# Tuning an antibody Fv against ribosomal protein uS8

The target is bacterial small ribosomal subunit protein uS8: MDKVANLLISIKNAYRSSKTPILVKTSKYKLEILKILKKYKYIIDFKKVEDSNVEIVLDTENRIDMPIKRDSKPGRRLYIRSKDIYLPRKGIIILSTSKGLKESREAKKEKIGGEKLFSIIE

The starting Fv, with VH and VL each numbered sequentially: VH: EVKLHQSGAELVNPGASVKISCKAPGYTFTNQYIEWVKQRPGHGLEWIGEIRPYNGETNYNEKFKDKATFTADTSSNTAYMQLSSLTSDDSAVYYCAKSNFTYWGQGTTVTVSS VL: DIELTQSPSSMYASLGERVTITCKASQDVGVFLNWFQQKPGKSPKTLIYHTDSLQDGVPSRFSGSGSGQDYSLIISSLEFEDMGIYYCLQLWKKPKTFGGGTKLELK

This is the structural model for those sequences.
Amino acid sequence: MDKVANLLISIKNAYRSSKTPILVKTSKYKLEILKILKKYKYIIDFKKVEDSNVEIVLDTENRIDMPIKRDSKPGRRLYIRSKDIYLPRKGIIILSTSKGLKESREAKKEKIGGEKLFSIIE
Amino acid sequence: EVKLHQSGAELVNPGASVKISCKAPGYTFTNQYIEWVKQRPGHGLEWIGEIRPYNGETNYNEKFKDKATFTADTSSNTAYMQLSSLTSDDSAVYYCAKSNFTYWGQGTTVTVSS
Amino acid sequence: DIELTQSPSSMYASLGERVTITCKASQDVGVFLNWFQQKPGKSPKTLIYHTDSLQDGVPSRFSGSGSGQDYSLIISSLEFEDMGIYYCLQLWKKPKTFGGGTKLELK
């Protein structure tokens, strides 16, 4: 089940409709993705609400889209060595590494490879 | 940089009310909760509650439900906390905060005279 | 209510020393734990949000870690400007609650 894609698509659709805040059902893994999205300013914040739900505040005044690319998919995973990591001029590439989720620039600096999960390339 | 600006210090009589303001410059005021916190020596920090200015939604700490009332004015990007029936126990520094407490106001000292 | 117990309540440390402050929650708070610093007469300054995310403008010598009930704030190399009181705050369950603070003083 591709829960990462569902989260990213929900955020993308909310930007396209200028909808904020949005409510999503979370998991530990999705929360790690949200932490990265906040760190790189793709979302303003997220806040725990009832049960397993999180409220996400989007920057709809400064952003109209989040152009995602799902790199690794169920049934076909993309692994990349640290020396082969591509650094985009604009945007981020997110890797799943032995040390958790890492952005491409961080992973290359730490000399850690991993599974290329998704990218936001503008 | 996001800065929250609170109203100035208040010296008030017991039994009176006081209204503290918290101005959040910028366009994101309406979509995030504004948090209110009380700080005094010996009692640490206490969450009073929160308001979402966009829809007026409030959540109060039960301890403060009969003491504090939150309002907001979206046209001026200002949240308000009114404290009623003041006693010496209400003498404290009161803070507002935004974005899950990542941005804090400078504080408002309320002193209730004897 | 979720109780946050900070350890130690106060401490002395030398410049350049690695300092660790802990916060134990009475129940699992997941990623929803913040750390902030307060200097005398000043407003709080958030250092770490969501357990281990560094707030903009905060020096990289600060870091956070933890999960569930056990959380830590780490200062890798103490500087003179790091004196003050450090607090943890949980945002998992209402009412939101604060630790009792850790006063950090230089020797």

The structures and binding effects described here may be credible, but all are computed rather than measured.

## The VL loops around target Lys48

The first mutant changes VL Lys94 to Ser and is a better predicted binder, so it becomes the running best. Neither side chain at this CDR-L3 position makes a lasting contact with the target, so contacts do not explain the gain. One possibility is that shedding a positive charge helps against a lysine-rich surface.

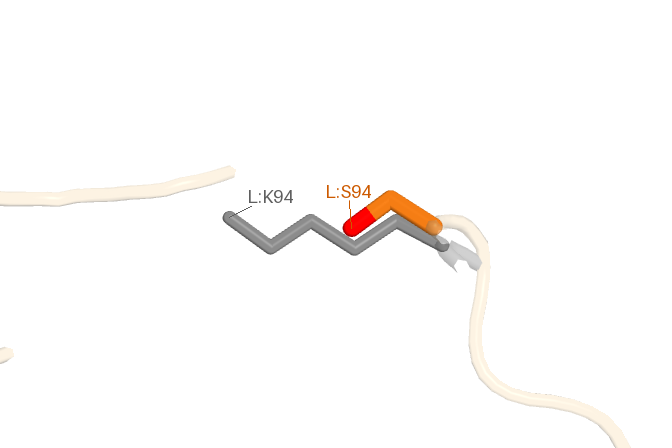
VL Lys94 to Ser, with the old side chain gray and the new one orange; target residues, blue in close-ups, are too distant to appear here. Dashes in these pictures mark polar contacts in a single prediction; the description keeps to bonds found in a majority of the models.

Combining VH Asn31 to Gly with VL Phe32 to Leu gives far lower predicted affinity. VH Asn31 only grazes target Thr20, Pro21 and Val57, whereas VL Phe32, in CDR-L1, rests against the target's helical Leu31 and strand residues Phe46, Lys47 and Lys48. The mutant cannot be placed reliably on the target and is dropped. Losing the broad ring is the likelier cause, though glycine could also loosen CDR-H1.

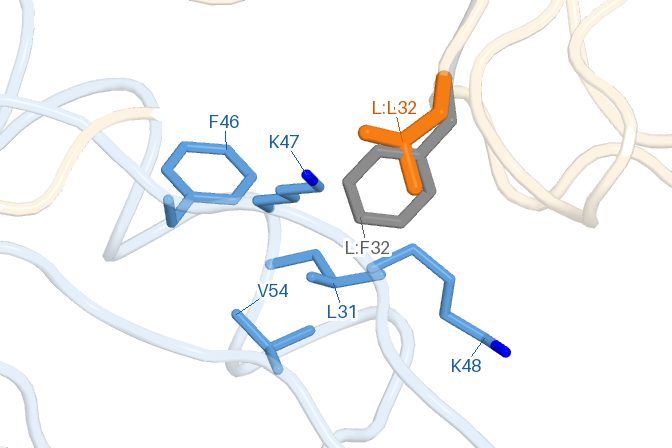
VL Phe32 to Leu, overlaid on the earlier pose beside target Leu31, Phe46, Lys47 and Lys48.

With VL Phe32 to Leu and VL Trp92 to Phe, the design ranks far worse than the running best. VL Trp92, in CDR-L3, lies against target Lys48, whose long hydrocarbon stem suits an aromatic face. Both mutations shrink side chains that touch this lysine, and no dependable binding arrangement emerges.

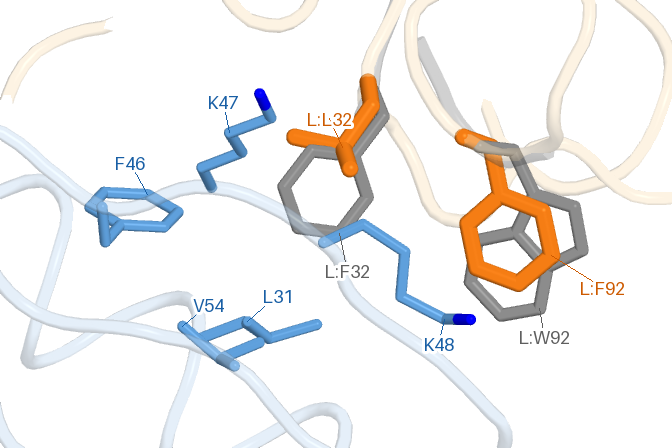
VL Phe32 to Leu and VL Trp92 to Phe, overlaid on the earlier pose near target Leu31, Phe46 and Lys48.

VL Phe32 to Leu together with VL Trp92 to Lys is predicted to be severely damaging. A positive side chain replaces the ring beside target Lys48, and the complex is again uncertain. All three rejected mutants share VL Leu32, which suggests that leucine cannot stand in for the flat ring, although that mutation is never tested alone.

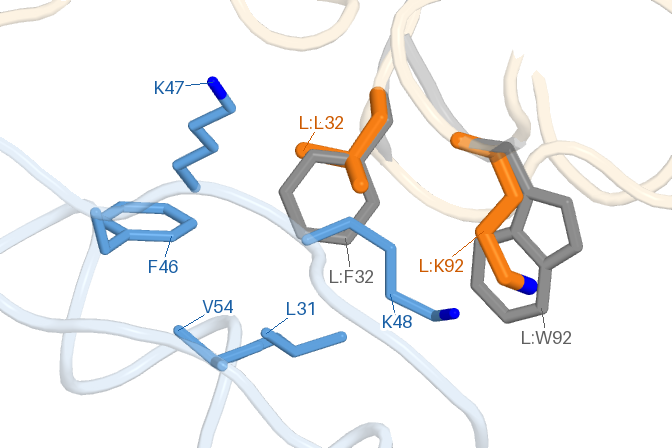
VL Phe32 to Leu and VL Trp92 to Lys, superimposed on the earlier pose near target Leu31, Phe46 and Lys48.

## Charges around target Lys47 and Glu55

Changing VH Arg52 to Ser and VL Lys96 to Arg makes a far poorer predicted binder. In the running best, VH Arg52 of CDR-H2 forms a salt bridge with target Glu55, while VL Lys96 of CDR-L3 sits near the like-charged target Lys47. Serine cannot keep the bridge, and arginine keeps the potential repulsion in a bulkier form. Either could contribute, but the discarded mutant has no trustworthy structure to inspect.

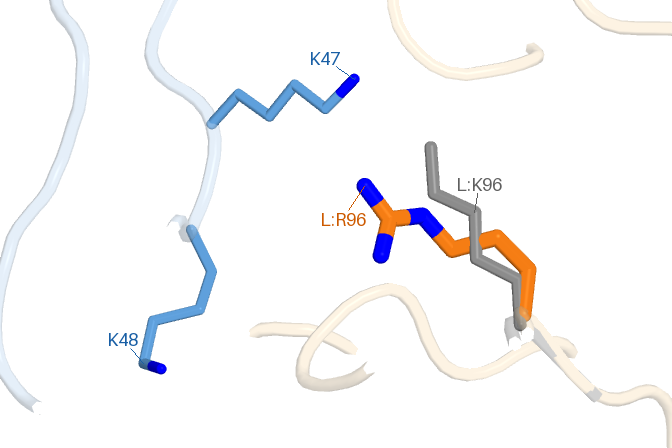
VL Lys96 to Arg, overlaid on the earlier pose with target Lys47 and Lys48.

VH Glu35 to Thr, made alone, ranks far worse. This CDR-H1 glutamate forms a salt bridge with target Lys47, and with the short, neutral threonine the Fv finds no convincing position. Here the loss belongs to one mutation, probably because the lysine needs a countercharge at that spot. The glutamate stays.

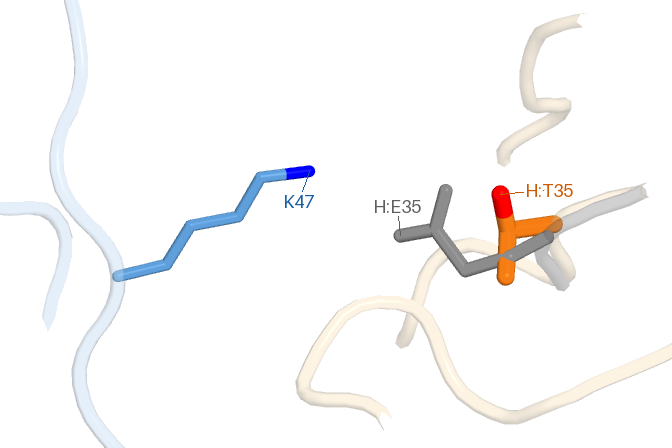
VH Glu35 to Thr, superimposed on the earlier pose beside target Lys47.

When VL Val31 to Tyr accompanies VL Lys96 to Ser, predicted affinity is lower. Serine removes the like charge near target Lys47, while the CDR-L1 tyrosine trades valine's contact with target Leu31 for packing and a hydrogen bond with target Lys28. Elsewhere, VL Phe32 loses touch with target Lys47, and VL Asp56 loses its salt bridge to target Lys41. These losses may outweigh any relief from repulsion, and neither mutation is kept.

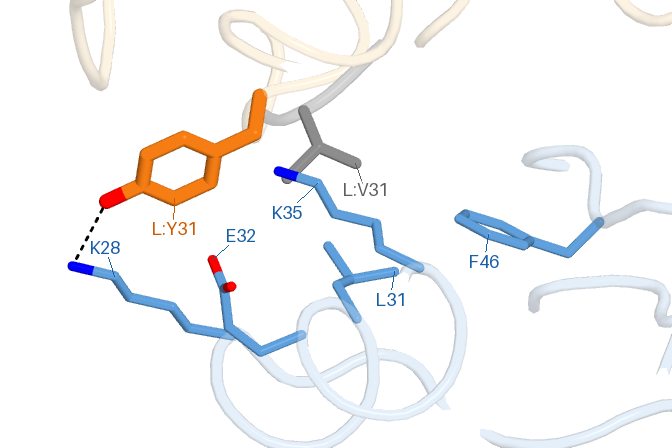
VL Val31 to Tyr, shown with target Lys28, Leu31, Glu32 and Lys35.

## Packing along the target's helix and strand

The pair VL His50 to Tyr and VL Trp92 to Tyr is predicted to be advantageous, and both enter the running best. Like the histidine, VL Tyr50 in CDR-L2 nestles against target Lys35 and Phe46, with backbone-mediated hydrogen bonds to both. It also adds a hydrogen bond to target Asp45, plausibly through its longer reach. VL Tyr92 preserves the contact with target Lys48, though VL Phe32 slips off target Lys47. This mutant cannot show how the two mutations share the gain.

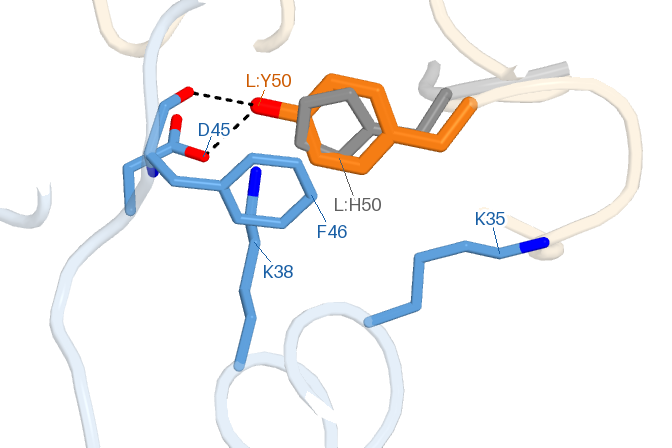
VL His50 to Tyr among target Lys35, Lys38, Asp45 and Phe46.

A mutant carrying VH Tyr33 to Leu and VL Asp28 to Arg has much lower predicted affinity and is set aside. VH Tyr33, in CDR-H1, leans on target Lys47, whereas VL Asp28, in CDR-L1, has no persistent partner. The new binding geometry is unresolved. Leucine may cover the lysine less well than a ring does, and the added positive charge may also be unwelcome.

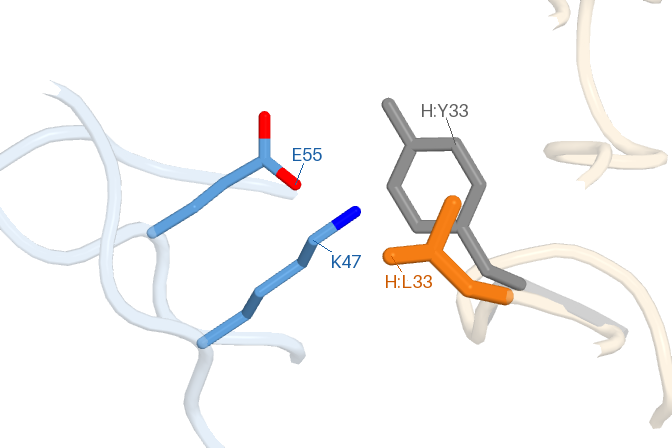
VH Tyr33 to Leu, overlaid on the earlier pose near target Lys47 and Glu55.

VL Tyr50 to Leu with VL Tyr92 to Trp is predicted to be tolerated, ranking about level with the running best, which keeps its tyrosines. Leucine retains the packing against target Lys35 and Phe46 and the backbone hydrogen bond with Lys35. It gives up the hydrogen bonds to target Asp45 and Phe46, while VH Gln32 picks one up with Asp45. Packing may therefore matter more at VL position 50 than the hydroxyl does, although the restored tryptophan or the new VH bond could be compensating.

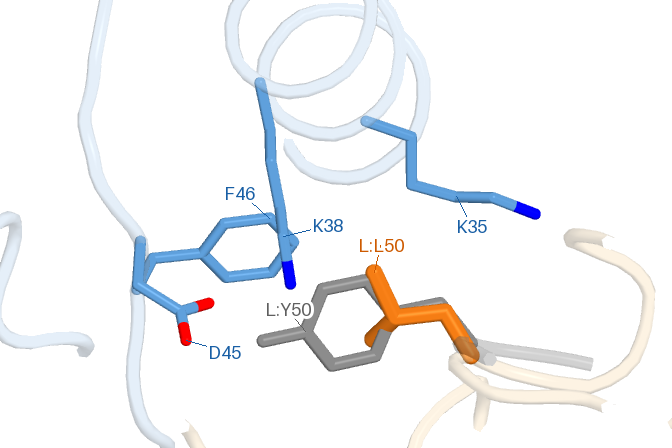
VL Tyr50 to Leu, shown with target Lys35, Lys38, Asp45 and Phe46.

Introducing VL Tyr49 to Glu and VL Ser53 to Asp yields a better predicted binder, and both are carried forward. At framework position 49, glutamate keeps the packing against target Lys38 and adds a salt bridge to it. VL Asp53, in CDR-L2, settles against target Lys35, which serine only brushes. The neighboring VL Tyr50 also gains packing and a hydrogen bond with target Lys38. Together, the acids appear to complement the lysines of this helix.

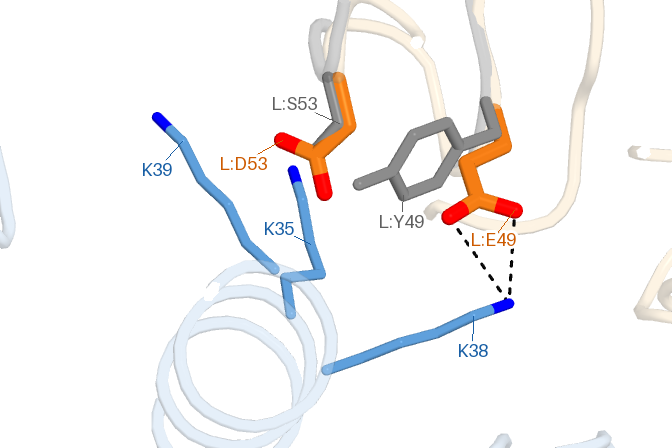
VL Tyr49 to Glu and VL Ser53 to Asp, facing target Lys35, Lys38 and Lys39.

VH Tyr54 to Met plus VL Phe32 to Tyr ranks far worse and is not adopted. In CDR-H2, methionine loses the tyrosine's contact with Pro21 in a target loop. VL Tyr32 still meets target Leu31, Phe46 and Lys48, but not Lys47, which the phenylalanine touches again in the running best. VL Val31 also parts from target Leu31, while VH Gln32 gains a hydrogen bond to target Asp45. Lost packing on either chain could account for the drop.

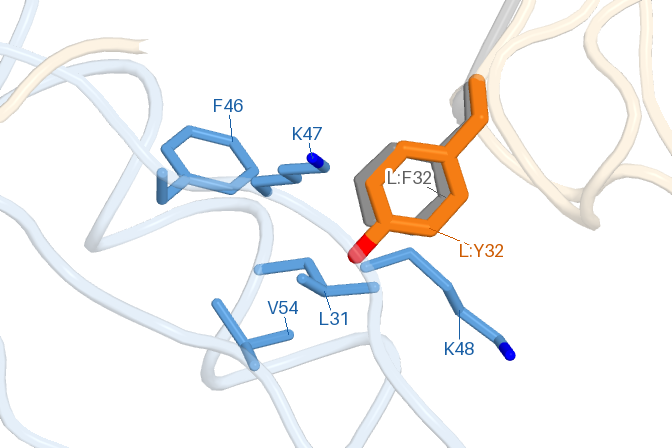
VL Phe32 to Tyr among target Leu31, Phe46, Lys47 and Lys48.

## The site between target Lys35 and Phe46

Pairing VH Thr30 to Tyr with VL Tyr50 to Arg is predicted to be highly damaging. VH Thr30, in CDR-H1, scarcely reaches target Glu61. VL Tyr50, by contrast, spans Lys35 and Lys38 on the target's helix and Asp45 and Phe46 on its strand. No reliable complex emerges, and the pair is dropped. An arginine beside those lysines is the natural suspect, but the bulkier VH residue may contribute.

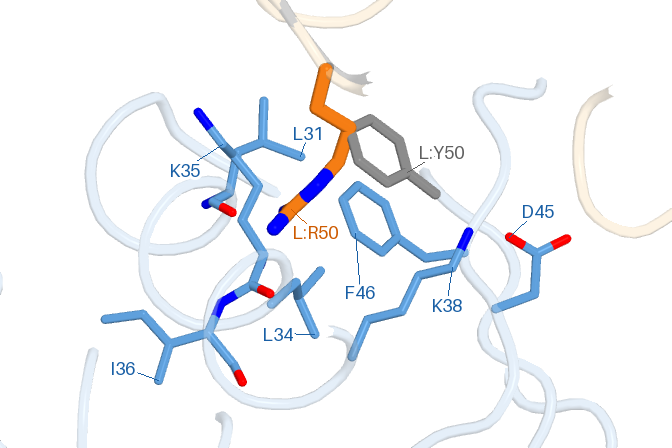
VL Tyr50 to Arg, overlaid on the earlier pose near target Lys35, Lys38, Asp45 and Phe46.

With VL Tyr50 to Glu alone, predicted affinity is far lower. An acid might seem a good partner for target Lys35 and Lys38, but the tyrosine it replaces also contacts target Phe46 and the acidic Asp45. The mutant's placement is uncertain, so lost packing and repulsion from Asp45 are only inferences. The running best is unchanged.

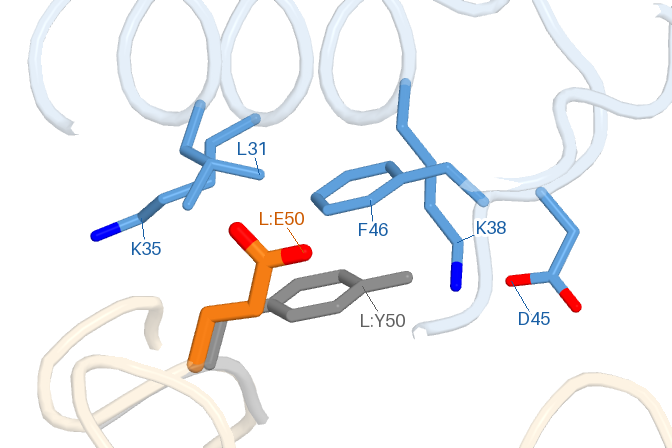
VL Tyr50 to Glu, superimposed on the earlier pose with target Lys35, Lys38, Asp45 and Phe46.

VL Tyr50 to Lys produces a much poorer predicted binder, with no well-defined complex. Lysine could in principle pair with target Asp45, but it would sit beside target Lys35 and Lys38. Since both charges fare badly while leucine is tolerated in its double mutant, this site seems to prefer an uncharged side chain that packs well.

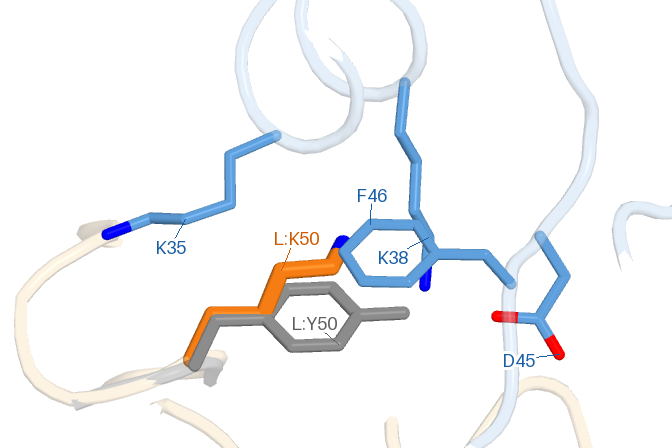
VL Tyr50 to Lys, overlaid on the earlier pose beside target Lys35, Lys38, Asp45 and Phe46.

## The whole interface

The best design overall is a far better predicted binder than the start, and its interface is modelled with confidence. Its mutations all lie in VL: Tyr49 to Glu, His50 to Tyr, Ser53 to Asp, Trp92 to Tyr and Lys94 to Ser.

Its sequence: VH: EVKLHQSGAELVNPGASVKISCKAPGYTFTNQYIEWVKQRPGHGLEWIGEIRPYNGETNYNEKFKDKATFTADTSSNTAYMQLSSLTSDDSAVYYCAKSNFTYWGQGTTVTVSS VL: DIELTQSPSSMYASLGERVTITCKASQDVGVFLNWFQQKPGKSPKTLIEYTDDLQDGVPSRFSGSGSGQDYSLIISSLEFEDMGIYYCLQLYKSPKTFGGGTKLELK

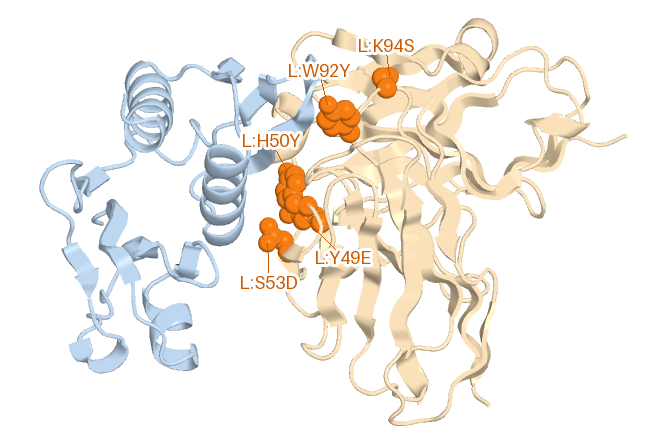
The final complex, with the target pale blue, the Fv pale orange and the side chains that differ from the start as orange spheres.

The predictions favor a binder that meets this target's lysines with both rings and acids. Along the target strand, that means VH Tyr33, Glu35 and Glu50 around Lys47, tyrosine or tryptophan at VL position 92 against Lys48, and VL Phe32 reaching across to the helix. VH Asn100 supplies hydrogen bonds to target Asp45 and the Phe46 backbone, VH Arg52 pairs with target Glu55, and VH Tyr54 covers target Pro21.

Along the target helix, the predictions favor acids at VL positions 49, 52 and 53, facing target Lys35 and Lys38, with an uncharged packing residue such as tyrosine or leucine at VL position 50. They argue most directly against putting either charge at that position or removing the acid at VH position 35. Less directly, because the evidence comes from paired mutations, they also discourage replacing VL Phe32 or VH Tyr33, Arg52 and Tyr54.